Researcher: The target is Damage response protein 1 from Golovinomyces cichoracearum, possibly just one domain of it, and the binder is a 94-residue minibinder.

Target: MSLLERASHLKPASPPSIPAAPIPTVFRTFTPPALLPFNGQNDMPVFLAVRGKVYDVSVGRSFYGPGGPYENFAGRDASRGLAKGSFDVEMLTKDLEGPLDTLDDLNAEELESLQGWEDKFNEKYLVVGKLISVKQEQEQKNEKPKA

Starting design: MMTVDELFEEIMDLAPKAVDDEEARERLLELVIDLYERGDLSDREIGNRLREKYEEREEKLSIRQRSFFMFLVSNLADILEMAMYLAEVEERNQ

Folding the sequences together gives this model.
Amino acid sequence: MSLLERASHLKPASPPSIPAAPIPTVFRTFTPPALLPFNGQNDMPVFLAVRGKVYDVSVGRSFYGPGGPYENFAGRDASRGLAKGSFDVEMLTKDLEGPLDTLDDLNAEELESLQGWEDKFNEKYLVVGKLISVKQEQEQKNEKPKA
Amino acid sequence: MMTVDELFEEIMDLAPKAVDDEEARERLLELVIDLYERGDLSDREIGNRLREKYEEREEKLSIRQRSFFMFLVSNLADILEMAMYLAEVEERNQ
């Protein structure tokens, strides 16, 4: 039996709900504290950030949501962990109120790996916003005229 | 017939080779399909078992090997789609 015939009887890794990537919501900014609740707990969607973009990975909840192999990244900046291939808690930003992880120390191989992940996420998931630091958010509010 | 544990071990032995070796990739895809066809484990359980075995080995792997393996764990449905694509290409060629 060919691989195609065998594969045709198997389900996807995550069940498609109605593919209602819904009506595009307002593209928004997230600080690390604002992103954290989007971790699949309490019926929340699952978001994570890769290279400054925030993706809705809820269709992949079996992997990125609670109890899944990638749950560590839910509601977090996953860039360093993906770039280094590590689930270690040290890959996550420790101070959510502090600066974003600059990733300036990544070598070429790690950046290539991260680029591959970003490409995959761009193909598979909706970008719902961008990640900014708490300081950047405050600066934007101070610089933007109301209106 | 391989036990489930033996399937996971063979997957872990093949995954580092599959990054650069097409025959190893095809065999790896067969093993993943074998895991799914047994129906004993959910997608989540398969992913968690693979992550656990990966963490035991990751320090010995190159970044390219780690990236490939993490893609494997997070993209089990895409592995099925890739297997379907490869079979489709074979049918077109003969």

How does the binder sit?

Modeller: Its helix 3 lies along the target's P66–P69 loop and reaches target G85 and F87. Helix 4 meets target Y70 and the helix running from E109 to K124, while helices 2 and 5 flank the target's N-terminal stretch. All structures and binding changes here are computed predictions, not measurements.

Researcher: The first step makes R64D, A77V and E91M. R64's backbone hydrogen-bonds to target E109, A77 touches target P12, and E91 grazes target L4. What would you expect for binding strength?

Modeller: Probably weaker, so the starting design remains the parent, our best so far. V77 meets target F63, but D64 and M91 hold no steady contact. Aspartate may be unwelcome near the acidic target E109.

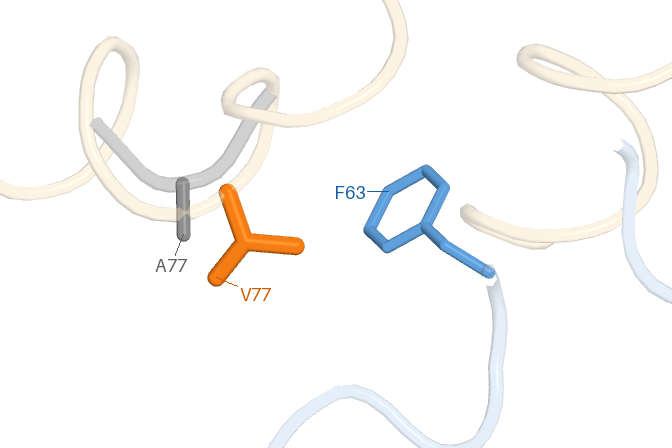
A77V by target F63, with the old binder laid onto the new pose; old side chains are gray, new ones orange and target residues blue. These views use one predicted model apiece and draw its polar contacts as dashes; a bond that most other predictions lack is treated as absent in the text.

Researcher: Next come R51N, V73T and A87K. R51 hydrogen-bonds to target P69's backbone and rests on P69 and F87. V73 touches target P69 and Y70, and A87 target L4. Is binding preserved?

Modeller: No, it's predicted to fall sharply, with no reliable pose. Asparagine may lack arginine's reach, and threonine brings polarity to a nonpolar contact.

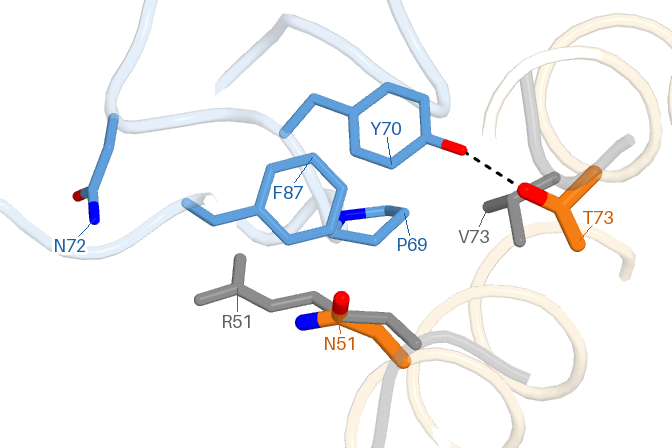
R51N and V73T with target P69, Y70, N72 and F87.

Researcher: What do R51H and S67P do to affinity? S67 hydrogen-bonds to target S113, and R51 spans target P69 and F87.

Modeller: They greatly reduce predicted affinity, leaving the placement uncertain. Histidine is short too, and proline could disrupt helix 4.

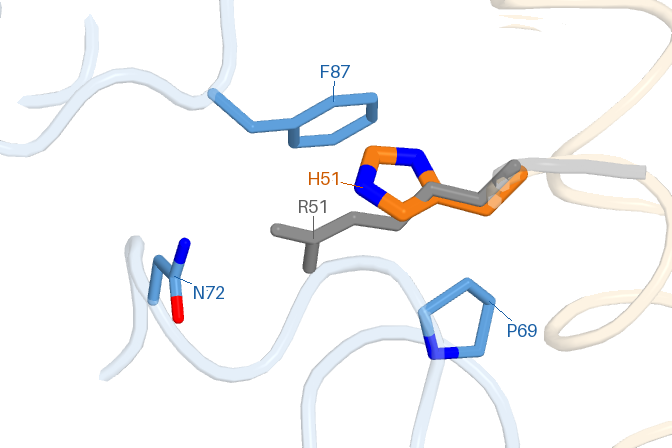
R51H laid onto the parent's pose, with target P69, N72 and F87.

Researcher: What would you expect from V73L, A83V and M84A? V73 sits on target P69 and Y70, A83 brushes target L3, and M84 covers target L4 and A7.

Modeller: Probably little change in binding, and the parent stays. L73 touches target Y70 and F87, V83 still only brushes target L3, and A84 loses contact. Either M84 contributes little or another replacement offsets its loss.

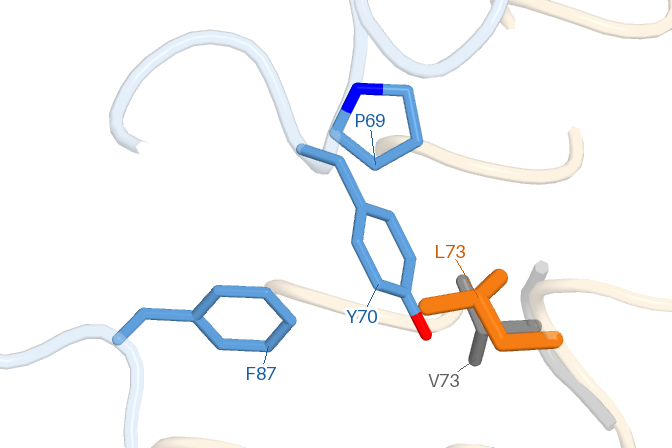
V73L with target P69, Y70 and F87.

Researcher: Does binding survive R44Q, G47N and Y54E? R44 hydrogen-bonds to target P66's backbone and lies along G67 and G68. G47 skims target P69. Y54 hydrogen-bonds to target G85's backbone and touches G85 and F87.

Modeller: No, it's predicted to be much weaker, without a dependable pose. Glutamate may substitute poorly for a ring against target F87, or asparagine may crowd the loop.

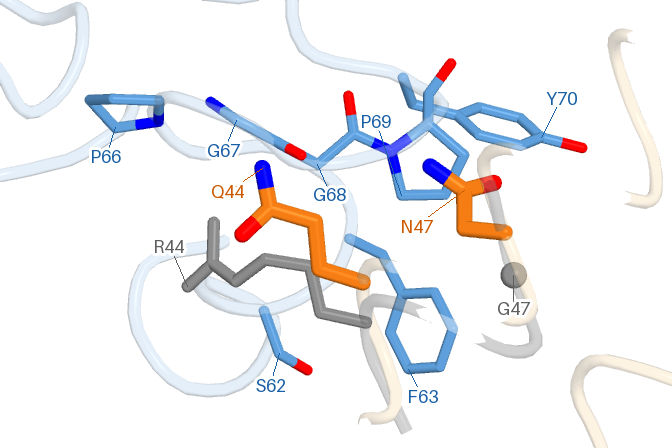
R44Q and G47N laid onto the parent's pose, with target S62, F63 and P66–Y70.

Researcher: How does affinity respond to Y36F, R44Q and L80E? Y36 and L80 both touch target L10, and R44 follows the target's P66–G68 stretch.

Modeller: Predicted affinity rises greatly, making this the parent. F36 keeps target L10, E80 moves to target S8, and Q44 hydrogen-bonds to target S62's backbone while retaining G67 and G68. Binder D43 gains target F63 and binder I79 gains target L10, though binder D78 loses its salt bridge to target K124. Glutamine may fit the loop better, but no replacement can take sole credit. Its presence here suggests G47N or Y54E caused the previous loss.

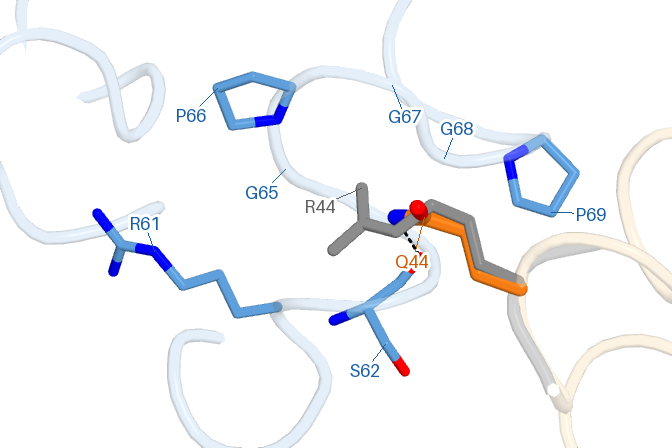
R44Q with target R61, S62 and G65–P69.

Researcher: What do you expect from R51E, Y54V and E80G? R51 and Y54 flank target F87, and E80 touches target S8.

Modeller: Probably far weaker binding. E51 hydrogen-bonds to target Y70 instead of P69's backbone, while V54 and G80 lose contact. The pose shifts, breaking binder D34's salt bridge to target R6. Valine is probably too short, and glycine may loosen helix 5.

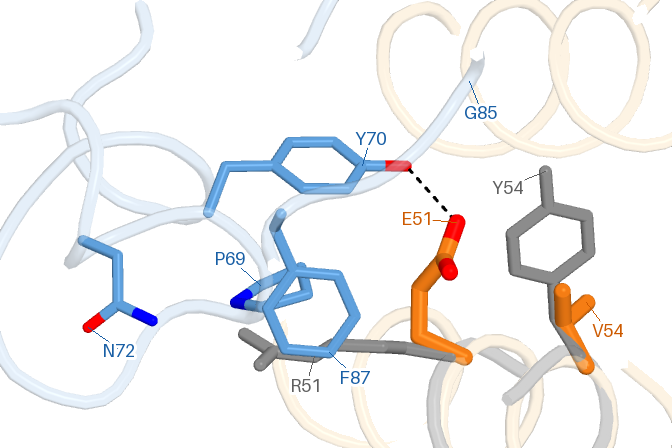
R51E and Y54V with target P69, Y70, N72, G85 and F87.

Researcher: Is binding preserved with M70R and A77D? M70 nestles among target Y70, G85, F87 and W117, and A77 now touches target F63.

Modeller: No, the prediction is a steep drop and no credible pose. Both put charges against aromatic surfaces, where shedding water is probably costly.

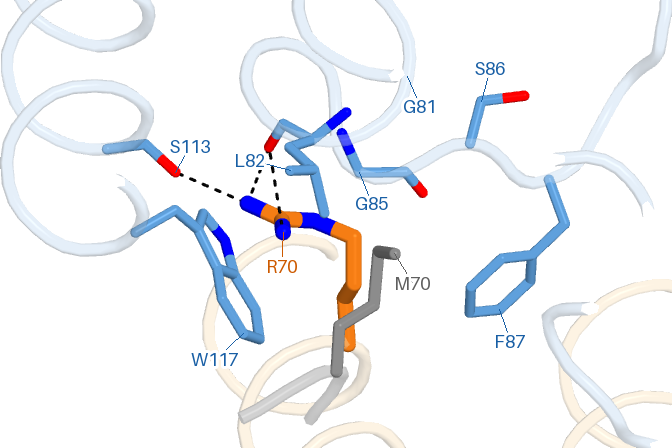
M70R with target L82, G85, F87 and W117.

Researcher: What do Y54K, I63Q and A83L do to affinity? Y54 contacts target G85 and F87, I63 lies on target K84, E109 and E110, and A83 grazes target L4 and A7.

Modeller: They lower predicted affinity greatly. K54 keeps the backbone bond to target G85, Q63 hydrogen-bonds to target A83 and S113, and L83 meets target L4. The new bonds may not repay lost packing against target G85 and K84.

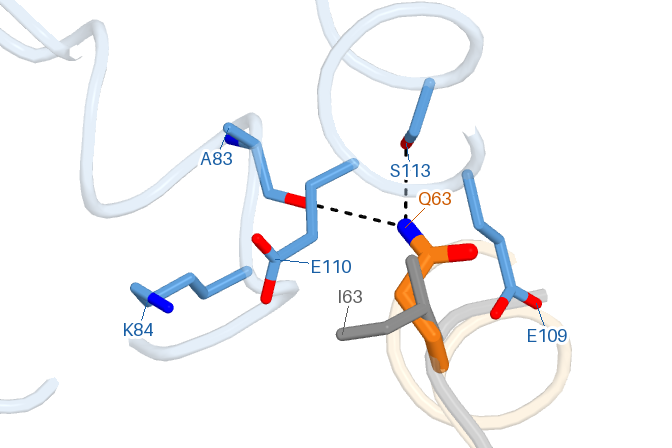
I63Q with target A83, K84, E109, E110 and S113.

Researcher: What would you expect from F36L and M70Y? F36 touches target L10, and M70 occupies the target's aromatic cluster.

Modeller: Probably much weaker binding. L36 keeps target L10. The new tyrosine reaches target L82 but loses target G85 and the backbone bond to target Y70, while binder E55 leaves target F87. A rigid ring may fit less well than flexible methionine.

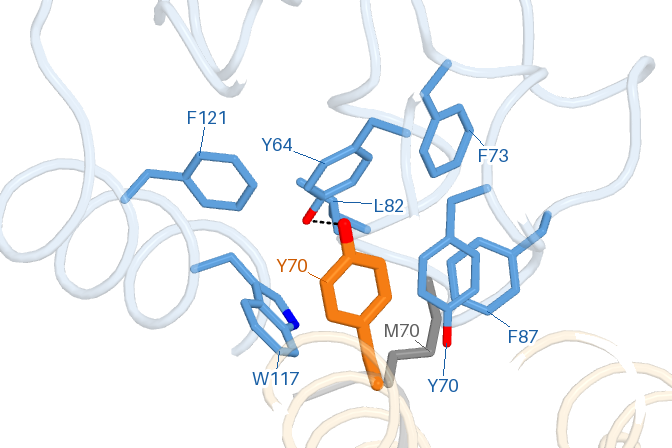
M70Y with target Y70, L82, F87 and W117.

Researcher: Does binding hold with R66Q and A77L? R66 hydrogen-bonds to target K84's backbone and touches G85, while A77 meets target F63.

Modeller: No, it's predicted to weaken greatly. Q66 still touches target G85 and L77 target F63, but the bond to K84 disappears. Arginine's reach and hydrogen-bond donors may matter here.

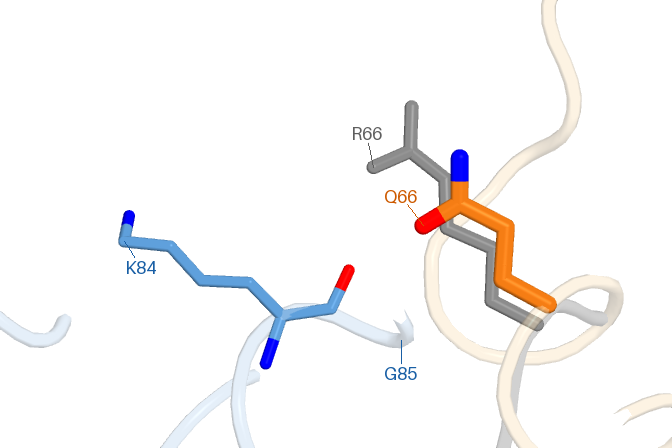
R66Q with target K84 and G85.

Researcher: How do E58M and S67F affect affinity? E58 skims target G85, S86 and F87, and S67 hydrogen-bonds to target S113.

Modeller: They raise predicted affinity, and this becomes the parent. M58 settles on target S86, F67 covers target S113, G116 and W117, and binder S74 gains a hydrogen bond to target K120. Glycine, lacking a side chain, plausibly leaves room for the ring beside tryptophan, although methionine may contribute too.

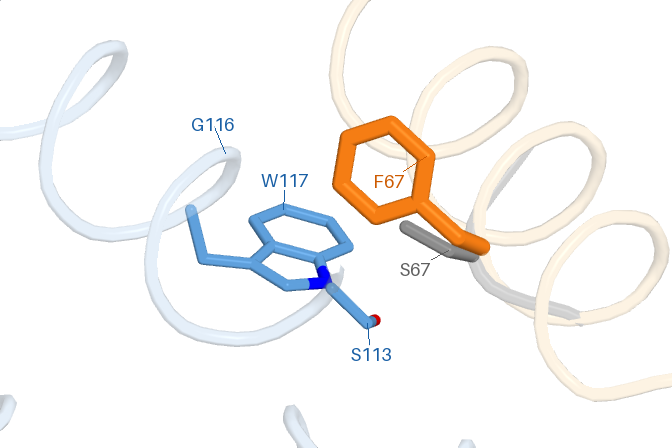
S67F with target S113, G116 and W117.

Researcher: What do you expect from E30T, R66N and F71I? E30 touches target L3, R66 bonds to target K84, and F71 rests on target W117 and K120.

Modeller: Probably far weaker binding, with no trustworthy pose. Asparagine may fall short of target K84, and isoleucine lacks a flat face for target W117.

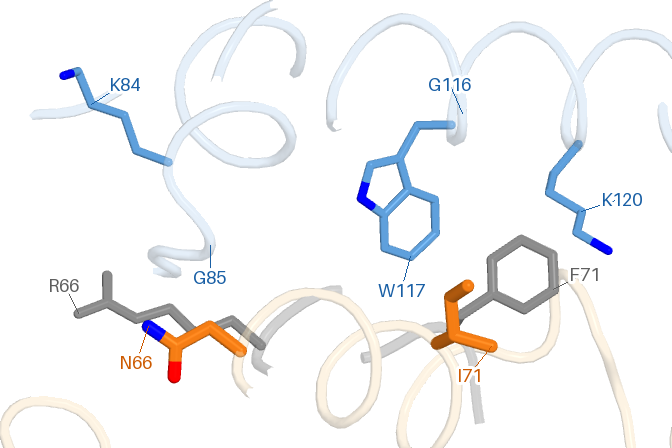
F71I and R66N with target K84, G85, W117 and K120.

Researcher: Is binding preserved with Q44S, G47I and R51Q? Q44 and R51 bond to the target backbone at S62 and P69 respectively, and G47 skims target F63 and P69.

Modeller: No, predicted binding drops steeply and the pose shifts. S44 loses contact, I47 adds none, and Q51 keeps the packing without the hydrogen bond. Losing both backbone anchors is a plausible cause.

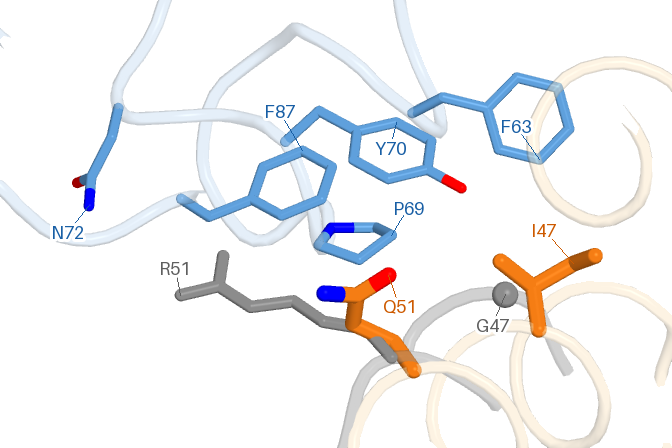
R51Q and G47I with target F63, P69, Y70 and F87.

Researcher: What do N48I and I63Y do to affinity? N48 hydrogen-bonds to target G67's backbone and touches P69, while I63 lies on target K84, E109 and E110.

Modeller: They sharply reduce predicted affinity. Y63 keeps those neighbours and adds a hydrogen bond to target E110. I48 retains target P69, but its side chain cannot hydrogen-bond to G67, and binder S74 loses its bond to target K120. Those losses may outweigh the gain.

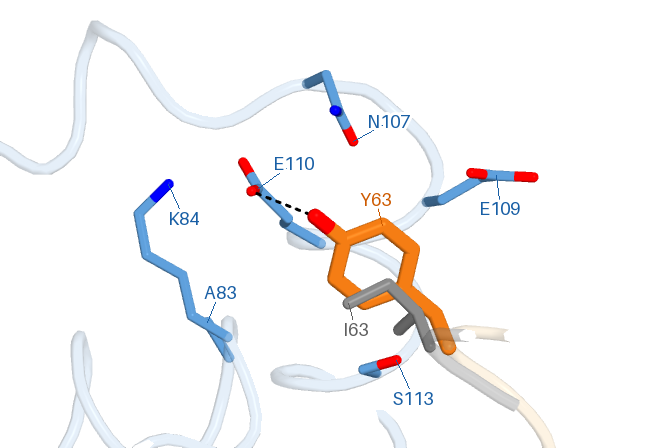
I63Y with target K84, E109, E110 and S113.

Researcher: What would you expect from R66W, F71D and E81Y? R66 bonds to target K84, F71 covers target W117 and K120, and E81 forms a salt bridge with target K124.

Modeller: Probably much weaker binding, in a shifted pose. W66 touches target G85 and F87 without the K84 bond. D71 pairs with target K120 but abandons W117, and Y81 merely rests on target K124. The new salt bridge seems insufficient compensation.

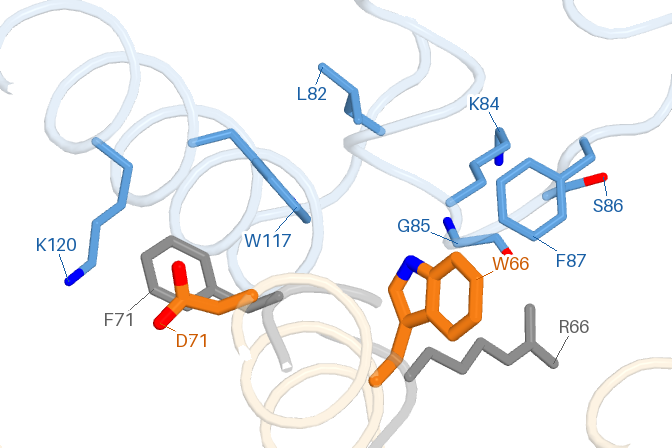
R66W and F71D with target K84, G85, F87, W117 and K120.

Researcher: Does binding survive R51T, Y54M and A77L? R51 and Y54 bond to the target backbone at P69 and G85 respectively, and A77 touches target F63.

Modeller: No, it's predicted to be greatly reduced. T51 still touches target P69 and F87, M54 hardly reaches target G85 and F87, and L77 adds target S62. Both backbone bonds vanish, and nonpolar contact apparently cannot replace them.

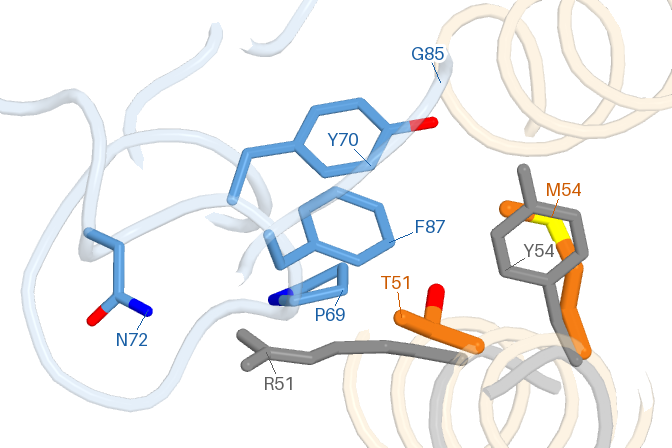
R51T and Y54M with target P69, Y70, G85 and F87.

Researcher: What do I63L and E80D do to affinity? I63 sits on target K84, E109 and E110, and E80 on target S8.

Modeller: They reduce predicted affinity. L63 keeps those contacts and adds target S113, while D80 trades target S8 for a salt bridge with target K11. Binder D78 also pairs with target K124. These contacts don't explain the decline.

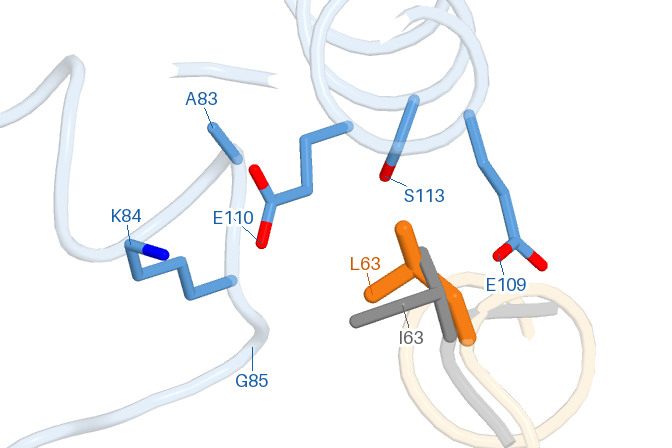
I63L with target K84, E109, E110 and S113.

Researcher: Which design is best overall?

Modeller: The one carrying Y36F, R44Q, L80E, E58M and S67F. Its modelled interface is confident, and it is predicted to bind far better than the start.

Final design: MMTVDELFEEIMDLAPKAVDDEEARERLLELVIDLFERGDLSDQEIGNRLREKYEERMEKLSIRQRFFFMFLVSNLADIEEMAMYLAEVEERNQ

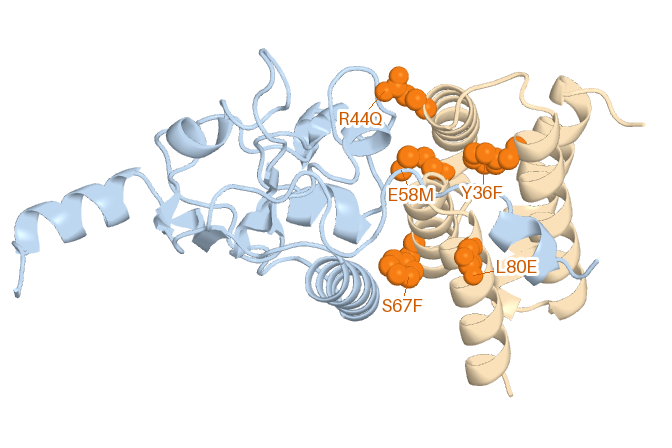
The final complex, with the target pale blue, the binder pale orange and side chains differing from the start as orange spheres.

Researcher: What does this target want from a binder?

Modeller: The predictions favor polar side chains that reach its exposed loop backbone: binder Q44 to target S62, N48 to G67, R51 to P69, Y54 to G85 and R66 to K84. They also favor nonpolar packing, with flexible binder M70 in the aromatic cluster, F67 and F71 against target W117, and M58 on target S86.

Around that core, the favored design keeps isoleucine at 63, a small residue at 77, F36 on target L10, E80 by target S8, and acidic D34 and E37 against target R6. Replacements always came in groups, so each individual preference is an inference.

The predictions argue against shortening the backbone-binding side chains, putting charge or a rigid ring at 70, placing proline inside helix 4, and trading close packing for extra hydrogen bonds or salt bridges.